Side-chain recognition between a minibinder and an archaeal PIN-domain protein

The target was a PIN-domain nucleic acid-binding protein from Euryarchaeota, or possibly one domain of it.

Target sequence: MLTVVADTGAVISLALSGLFGICHKHFKIIIGEKITEELKEISSTDDDLGKAAEEVLGVIEIKSAGKNFITGEDEALELLKMTEADLLISDDIRFVKKHRENEKISFSVVLFGILLKRNIITKKDFLNAVDAMFMKRGWEENLIYLVAKNMLEEDLLC

Starting minibinder, 89 residues: SEEAKEKFKEILEKIEEKGLKSLKAIIDFIKEEINKYSGDGSEVGKELLDLVKDFFVLLRALRFFPGEDFIKSLYKIMKLFYKDYVLKQ

This is the structural model for those sequences.
């Protein structure tokens, strides 16, 4: 079972996609205390983001990085190191591009691609999850969408 | 800019022309291209560097598919990246 460190944006994405429950079942997903605080703040809103944060907080594993961090991203980087996790997921495109040489850092949609490759979800499930995530976030097509689209390329799935 | 897009297309054509057939070789070539333009200072150079970094992020994300034959689809992915992403920037 892969161990996955996540930041706030990534776990919100998983919940908005409708695949958080499946991801929680098949991956060991860890967040830090700073990210937990951010999720608690989001959960107080009466919208899709608040509902997503509430869903995540109900079950997610919280791990201490042993320090106070100014940003959840710095906390996630420390947790990646401390836990020797297999993956850090973030949907902050600038953050992922900044850390592009770290092969463990990528977008949340990588988990959907792994589920698809393992035949846990169908191509239809994958597309519905990405569309739901983008629709609920109000996102136009961006680099995350391109990465997701390329994971459906038939030669990669064979 | 159109100039940055054309320069990026030339980089992709060089990958194909050189016949690079391993992920490592392609990543190493992309790192070399990133370094070439990091100190350029021009607006075209900055735009090109950003496109090259976007492509690098794409390649890294696709490594999580075990196995297989990433290289068989690579040139197809390069064409799709140019058509569906670069031209829309």
């Amino acid at each position: 079972m892969l161990t996955v460190v996540a930041d706030t944006g990534a776990v919100i994405s998983l919940a908005l996609s409708g695949l958080f429950g499946i991801c929680h079942k098949h991956f060991k997903i860890i967040i830090g205390e700073k990210i937990t605080e951010e999720l608690k703040e989001i959960s107080s809103t009466d919208d899709d983001l608040g509902k997503a944060a509430e869903e995540v907080l109900g079950v997610i594993e919280i791990k201490s990085a042993g320090k106070n961090f100014i940003t959840g991203e710095d906390e996630a980087l420390e947790l990646l190191k401390m836990t020797e996790a297999d993956l850090l997921i973030s949907d902050d495109i600038r953050f992922v591009k900044k850390h592009r040489e770290n092969e463990k850092i990528s977008f949340s949609v990588v988990l959907f691609g792994i589920l698809l490759k393992r035949n846990i979800i169908t191509k239809k499930d994958f597309l519905n999850a990405v569309d739901a995530m983008f629709m609920k976030r109000g996102w136009e097509e961006n680099l995350i969408y391109l990465v997701a689209k390329n994971m459906l390329e038939e030669d990669l799935l064979c | 800019s159109e100039e940055a897009k054309e320069k990026f297309k030339e980089i992709l054509e060089k990958i194909e022309e050189k016949g690079l057939k391993s992920l490592k070789a392609i990543i190493d070539f992309i790192k070399e291209e990133i370094n070439k333009y990091s100190g350029d200072g021009s607006e075209v150079g900055k735009e090109l560097l950003d496109l090259v970094k976007d492509f690098f992020v794409l390649l890294r994300a696709l490594r999580f598919f075990p196995g297989e034959d990433f290289i068989k689809s690579l040139y197809k992915i390069m064409k799709l990246f140019y058509k569906d992403y670069v031209l829309k920037q």

All structures and outcomes here were computed, and no affinity measurement supports them.

The starting design rested on the target through its third and fourth helices. Along helix 3, binder V57, L58, A61, F64 and F65 covered a largely nonpolar surface that included target L87, F107, V110, L143, V147 and M151. Binder D50 and D54 formed salt bridges with target K97, as R60 and R63 did with target E103. From helix 4, binder F81 and Y85 lay against target L146, and D84 paired with target K149.

Round 1. With L62->Y installed, the design was predicted to be a far inferior binder to the start. The helix 3 leucine had rested against target L156, whereas the tyrosine variant could not be placed reliably on the target. A rigid ring with a polar tip may have been too much for this site, though no dependable contacts were available to show it.

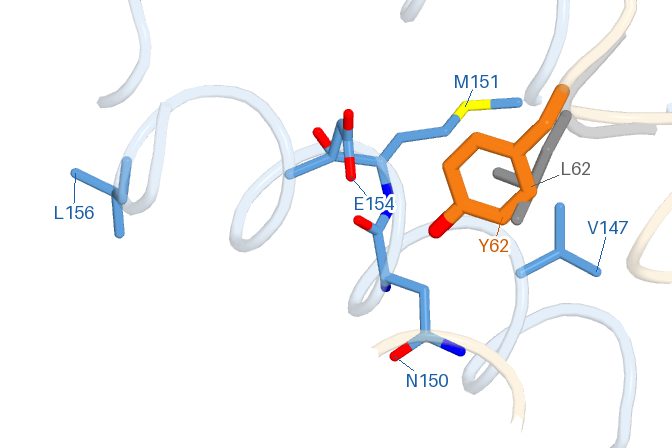
Binder L62->Y near target M151 and L156, with the old side chain in gray, the new one in orange and target residues in blue. Throughout, dashed lines are the polar contacts of just the one model drawn; a bond that most other predictions lack is treated as absent in the text.

Round 2. The computed binding call for F64->K with E68->F was essentially no change. On helix 3, the lysine kept the phenylalanine's contacts with target L87 and V110, reached K104 and hydrogen-bonded to the backbone of E103. On helix 4, the previously unengaged position 68 now met target L156. However, binder F70 left L156 and R63 lost its salt bridge, so gains and losses may have cancelled. The starting design remained the current lead.

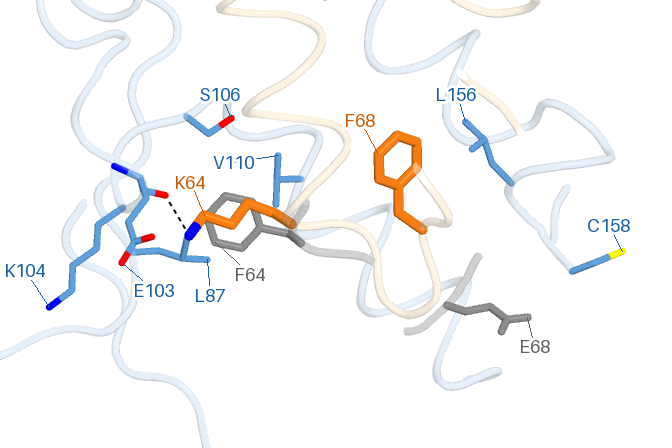
Binder F64->K and E68->F with target L87, E103, V110 and L156.

Round 3. P66->M appeared to improve predicted binding. The proline at the end of helix 3 had only grazed target K117. With methionine there, the backbones of both binder M66 and F65 hydrogen-bonded to K117, and R60 bonded to the backbone of target E101, although F70 left target L156. Removing the proline ring plausibly let the main chain settle into a better position. This variant became the current lead.

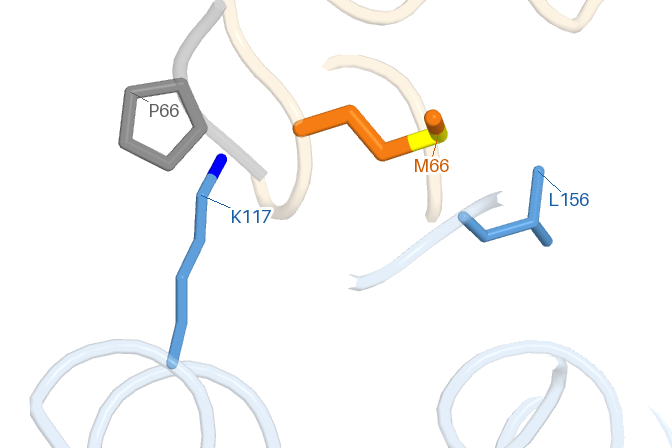
Binder P66->M beside target K117 and L156.

Round 4. K53->M was classified as affinity-neutral in the prediction. The helix 3 lysine had lain against target R100, bringing two positive charges together. Methionine removed that repulsion, kept the contact and added one with target K97, but binder R60 lost its bond to target E101. With no net benefit, the change was set aside.

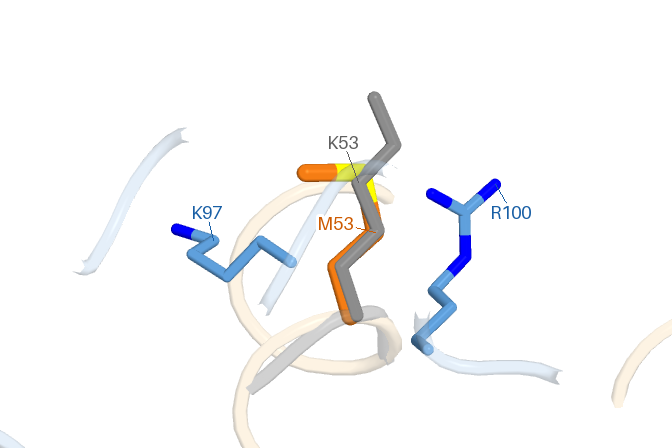
Binder K53->M next to target K97 and R100.

Round 5. The D50->N variant's modelled affinity probably stayed level with the current lead. The helix 3 aspartate had formed a salt bridge with target K97, which the neutral asparagine only brushed. The bridge thus seemed dispensable, perhaps because binder D54 also paired with K97. The change was not kept.

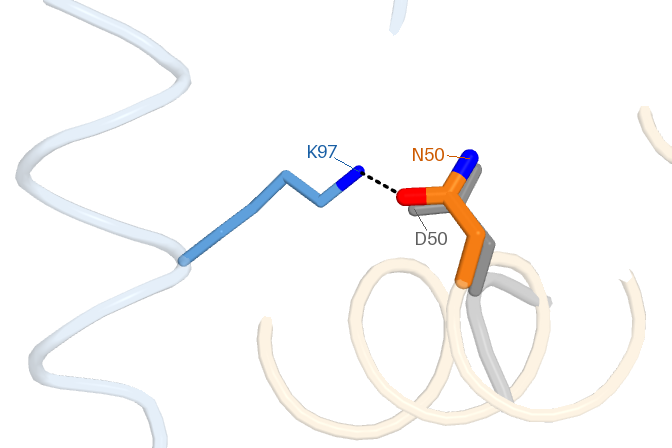
Binder D50->N and target K97.

Round 6. K53->L left predicted affinity diminished versus the current lead. Like methionine, leucine removed the positive charge and touched target K97 and R100, and binder R60 again lost its bond to target E101. This time binder F56 also left target R100, and F64 left target I114. A shorter, branched chain may have fitted here less easily than flexible lysine or methionine.

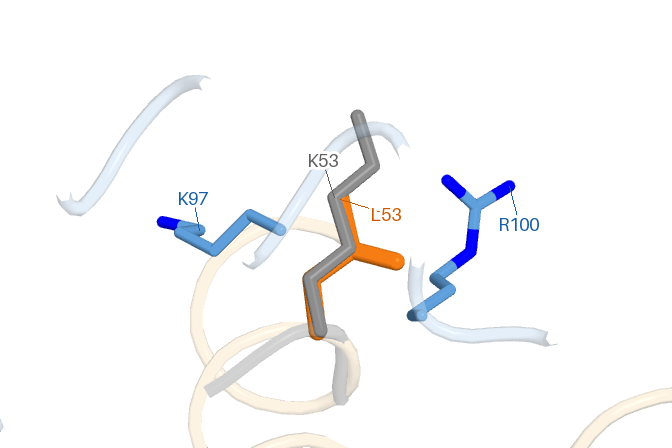
Binder K53->L next to target K97 and R100.

Round 7. With D50->I and L80->V installed, the design was expected to be a much poorer binder. Isoleucine gave up the salt bridge to target K97 and found no lasting partner. On helix 4, the shorter valine lost the leucine's contact with target E153 and scarcely reached N150. Hydrogen bonds from binder R60 and F65 also disappeared. Since D50->N had been tolerated, the lost charge alone was an unlikely cause. Both new residues are beta-branched and less suited to helices than leucine, but their effects could not be separated.

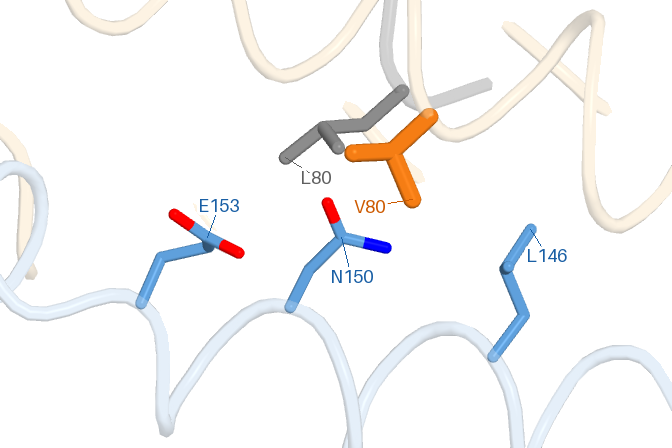
Binder L80->V among target L146, N150 and E153.

Round 8. The predicted binding call for D54->Y with Y85->V was a large loss. D54 on helix 3 had paired with target K97 and touched L143, while Y85 on helix 4 had covered target L143 and L146. The variant had no convincing bound arrangement. Trading a small acid for a bulky ring, or a broad ring for a small valine, could each have spoiled the fit around L143.

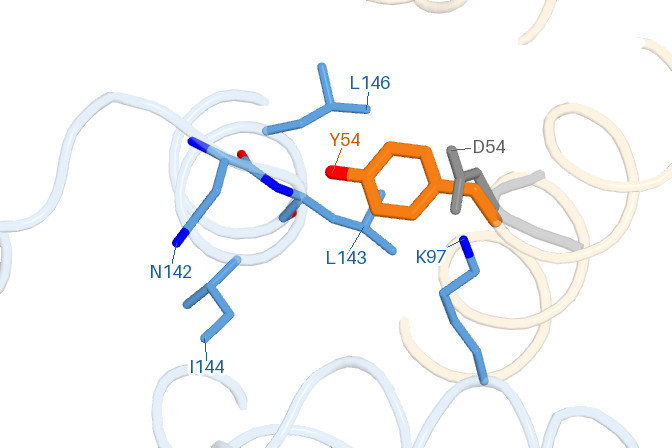
Binder D54->Y near target K97 and L143, with the variant laid onto the earlier design's pose.

Round 9. F56->S with F65->Y appeared to impair modelled binding. Both sites lay on helix 3. Serine still touched target R100, while tyrosine kept the contacts with target G113 and M151 and the backbone bond to K117, adding packing against K117 and L157. Elsewhere, binder L58, R60 and F64 lost contacts with target N150, E101 and I114, respectively. Local gains may have come at the expense of the helix's overall seating, with neither change identifiable as the cause.

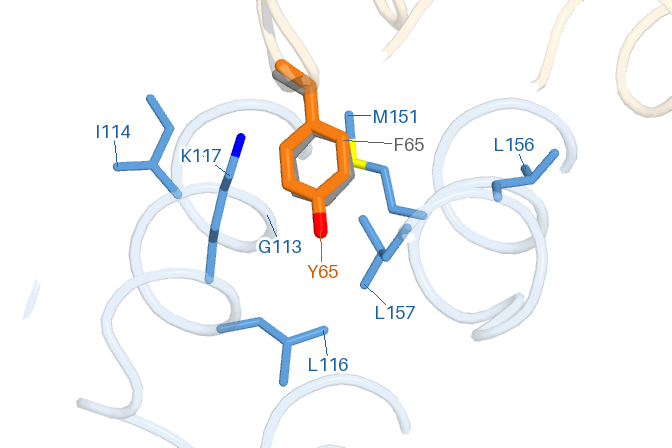
Binder F65->Y with target G113, K117, M151 and L157.

Round 10. V57->I was classified as strongly affinity-reducing in the computation. In the middle of helix 3, isoleucine met the same target residues as valine: V96, K97, F107 and L143. Yet binder F56 parted from target R100 and R60 lost its bond to target E101, while K88 gained a salt bridge with target E141. The pocket was probably already full, so that even one more methylene group displaced the helix.

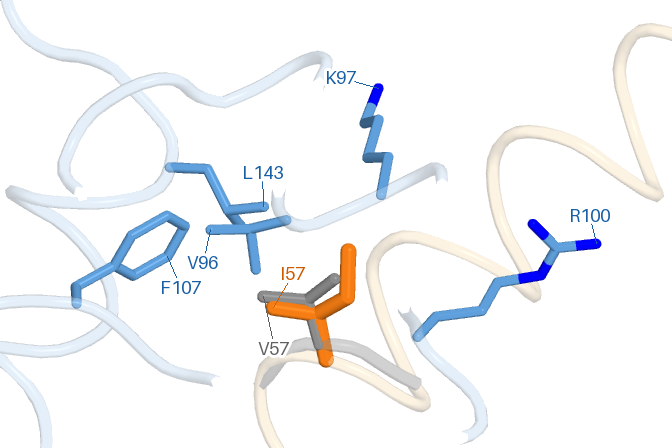
Binder V57->I among target V96, K97, F107 and L143.

Round 11. The predicted affinity of the S73->D, L80->S variant probably sank far below that of the current lead. On helix 4, aspartate pressed against target L156, which serine had only skimmed, while S80 exchanged packing on target E153 for a hydrogen bond to N150. Other contacts shifted, including loss of the salt bridge from binder K31 to target E101. A charge against leucine is generally costly, and this was another unfavorable pair that shortened L80. Either could have contributed.

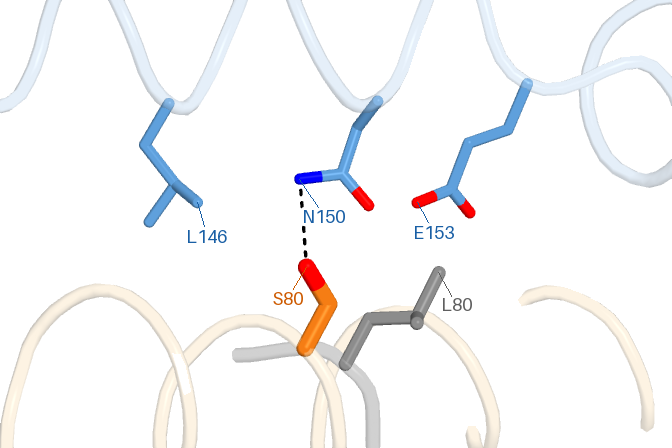
Binder L80->S among target L146, N150 and E153.

Round 12. I77->Y with K88->Y left expected affinity greatly diminished. On helix 4, Y77 moved away from the isoleucine's partner, target L156, to lie against N150 and E154 and hydrogen-bond to the latter. Y88 removed a like-charge approach to target K149 but made no stable contact, and binder L80 lost target E153. The new bond and relieved repulsion may not have repaid the lost packing.

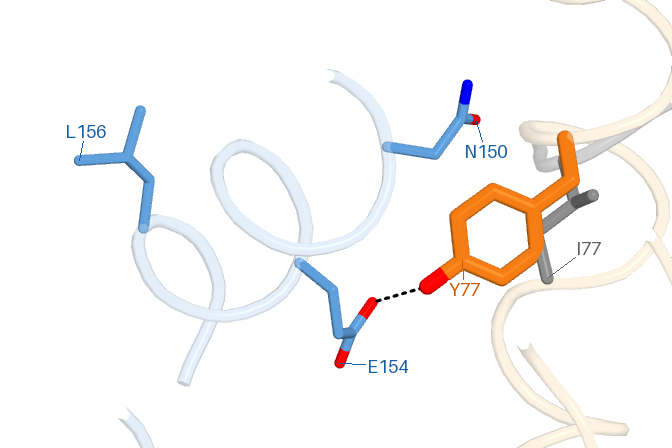
Binder I77->Y with target N150, E154 and L156.

Round 13. With F56->P installed, the model predicted a far weaker binder. Phenylalanine had been positioned beside target R100, but the proline variant yielded no trustworthy complex. Proline lacks the amide hydrogen needed within a helix, so it probably distorted helix 3 right beside V57.

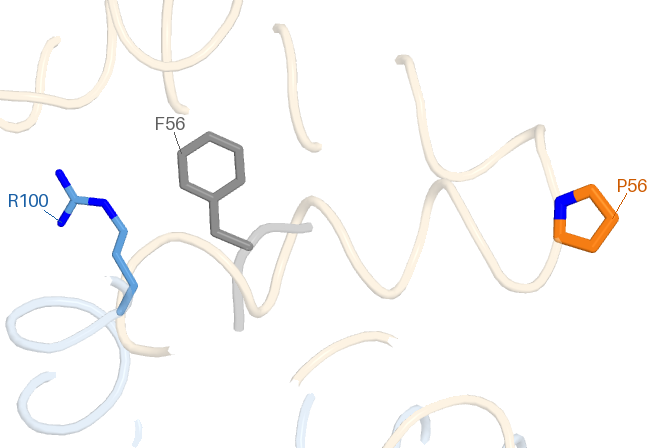
Binder F56->P near target R100, with the variant laid onto the earlier design's pose.

Round 14. The computed binding call for R60->K with F65->M was a gain. On helix 3, arginine had hydrogen-bonded to the backbone of target R100 and E101. Lysine instead bonded to the backbone of H99, R100, N102 and I105, its compact ammonium group apparently suiting the carbonyls where a target helix gave way to a loop. M65 kept the contacts with target G113 and M151 and lay against K117, and binder L62 reached M151. The backbone bonds from binder positions 65 and 66 to K117 were lost, as was A61's contact with target V147. Neither change was tested alone, and the pair was carried forward as the current lead.

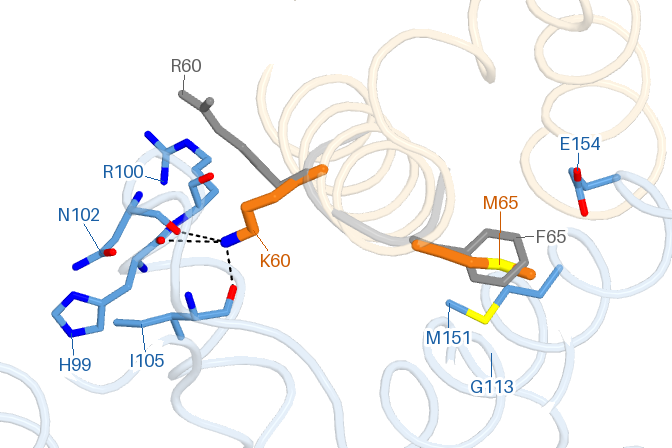
Binder R60->K and F65->M with target H99, R100, N102, I105, G113 and M151.

Round 15. L58->M appeared to impair predicted binding severely. On helix 3, methionine retained the leucine's contacts with target V147 and N150 and added L146. Binder D69 gained a salt bridge with target K117, but K76 lost its bridge to target E153, and D84 drew close to that same acid. The longer chain may have shifted helix 4 into a poorer charge arrangement, although the contacts did not fully explain so large a loss.

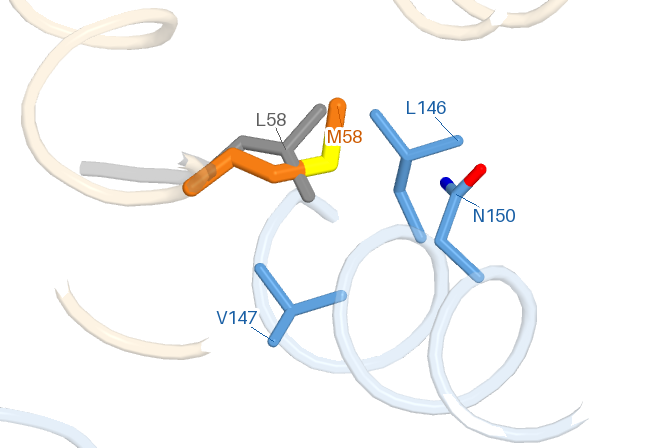
Binder L58->M among target L146, V147 and N150.

The best design overall came from round 14 and carried R60->K, F65->M and P66->M. It was predicted to bind far better than the start, through a confidently modelled interface.

Final sequence: SEEAKEKFKEILEKIEEKGLKSLKAIIDFIKEEINKYSGDGSEVGKELLDLVKDFFVLLKALRFMMGEDFIKSLYKIMKLFYKDYVLKQ

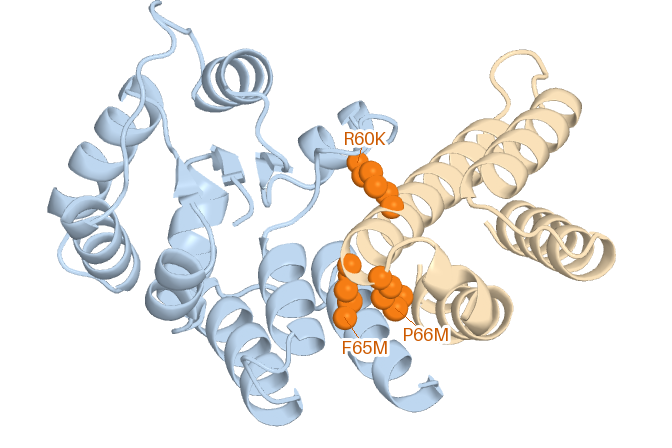
The final complex, with the target in pale blue, the binder in pale orange and side chains that differ from the start as orange spheres.

For this target, the predictions favored an unbroken helix 3 with closely sized aliphatic side chains: valine at binder position 57 and leucine at 58 and 62. They also favored lysine at 60, facing the backbone of the target's H99 to I105 segment, together with methionine at 65 against target G113 and M151, and methionine over proline at 66. Binder F64, F81 and Y85 supplied aromatic cover, while D54, R63, K76 and D84 matched target K97, E103, E153 and K149, although these roles were not tested singly. Position 50 tolerated asparagine, and 53 tolerated methionine better than leucine.

The predictions disfavored larger or longer side chains at 57, 58 and 62, and proline at 56. On the weaker evidence of paired changes, they also argued against shrinking L80 or Y85 and against placing tyrosine at 54 or 77. A new contact or a relieved repulsion was not enough by itself, and had to be weighed against what the rest of the interface gave up.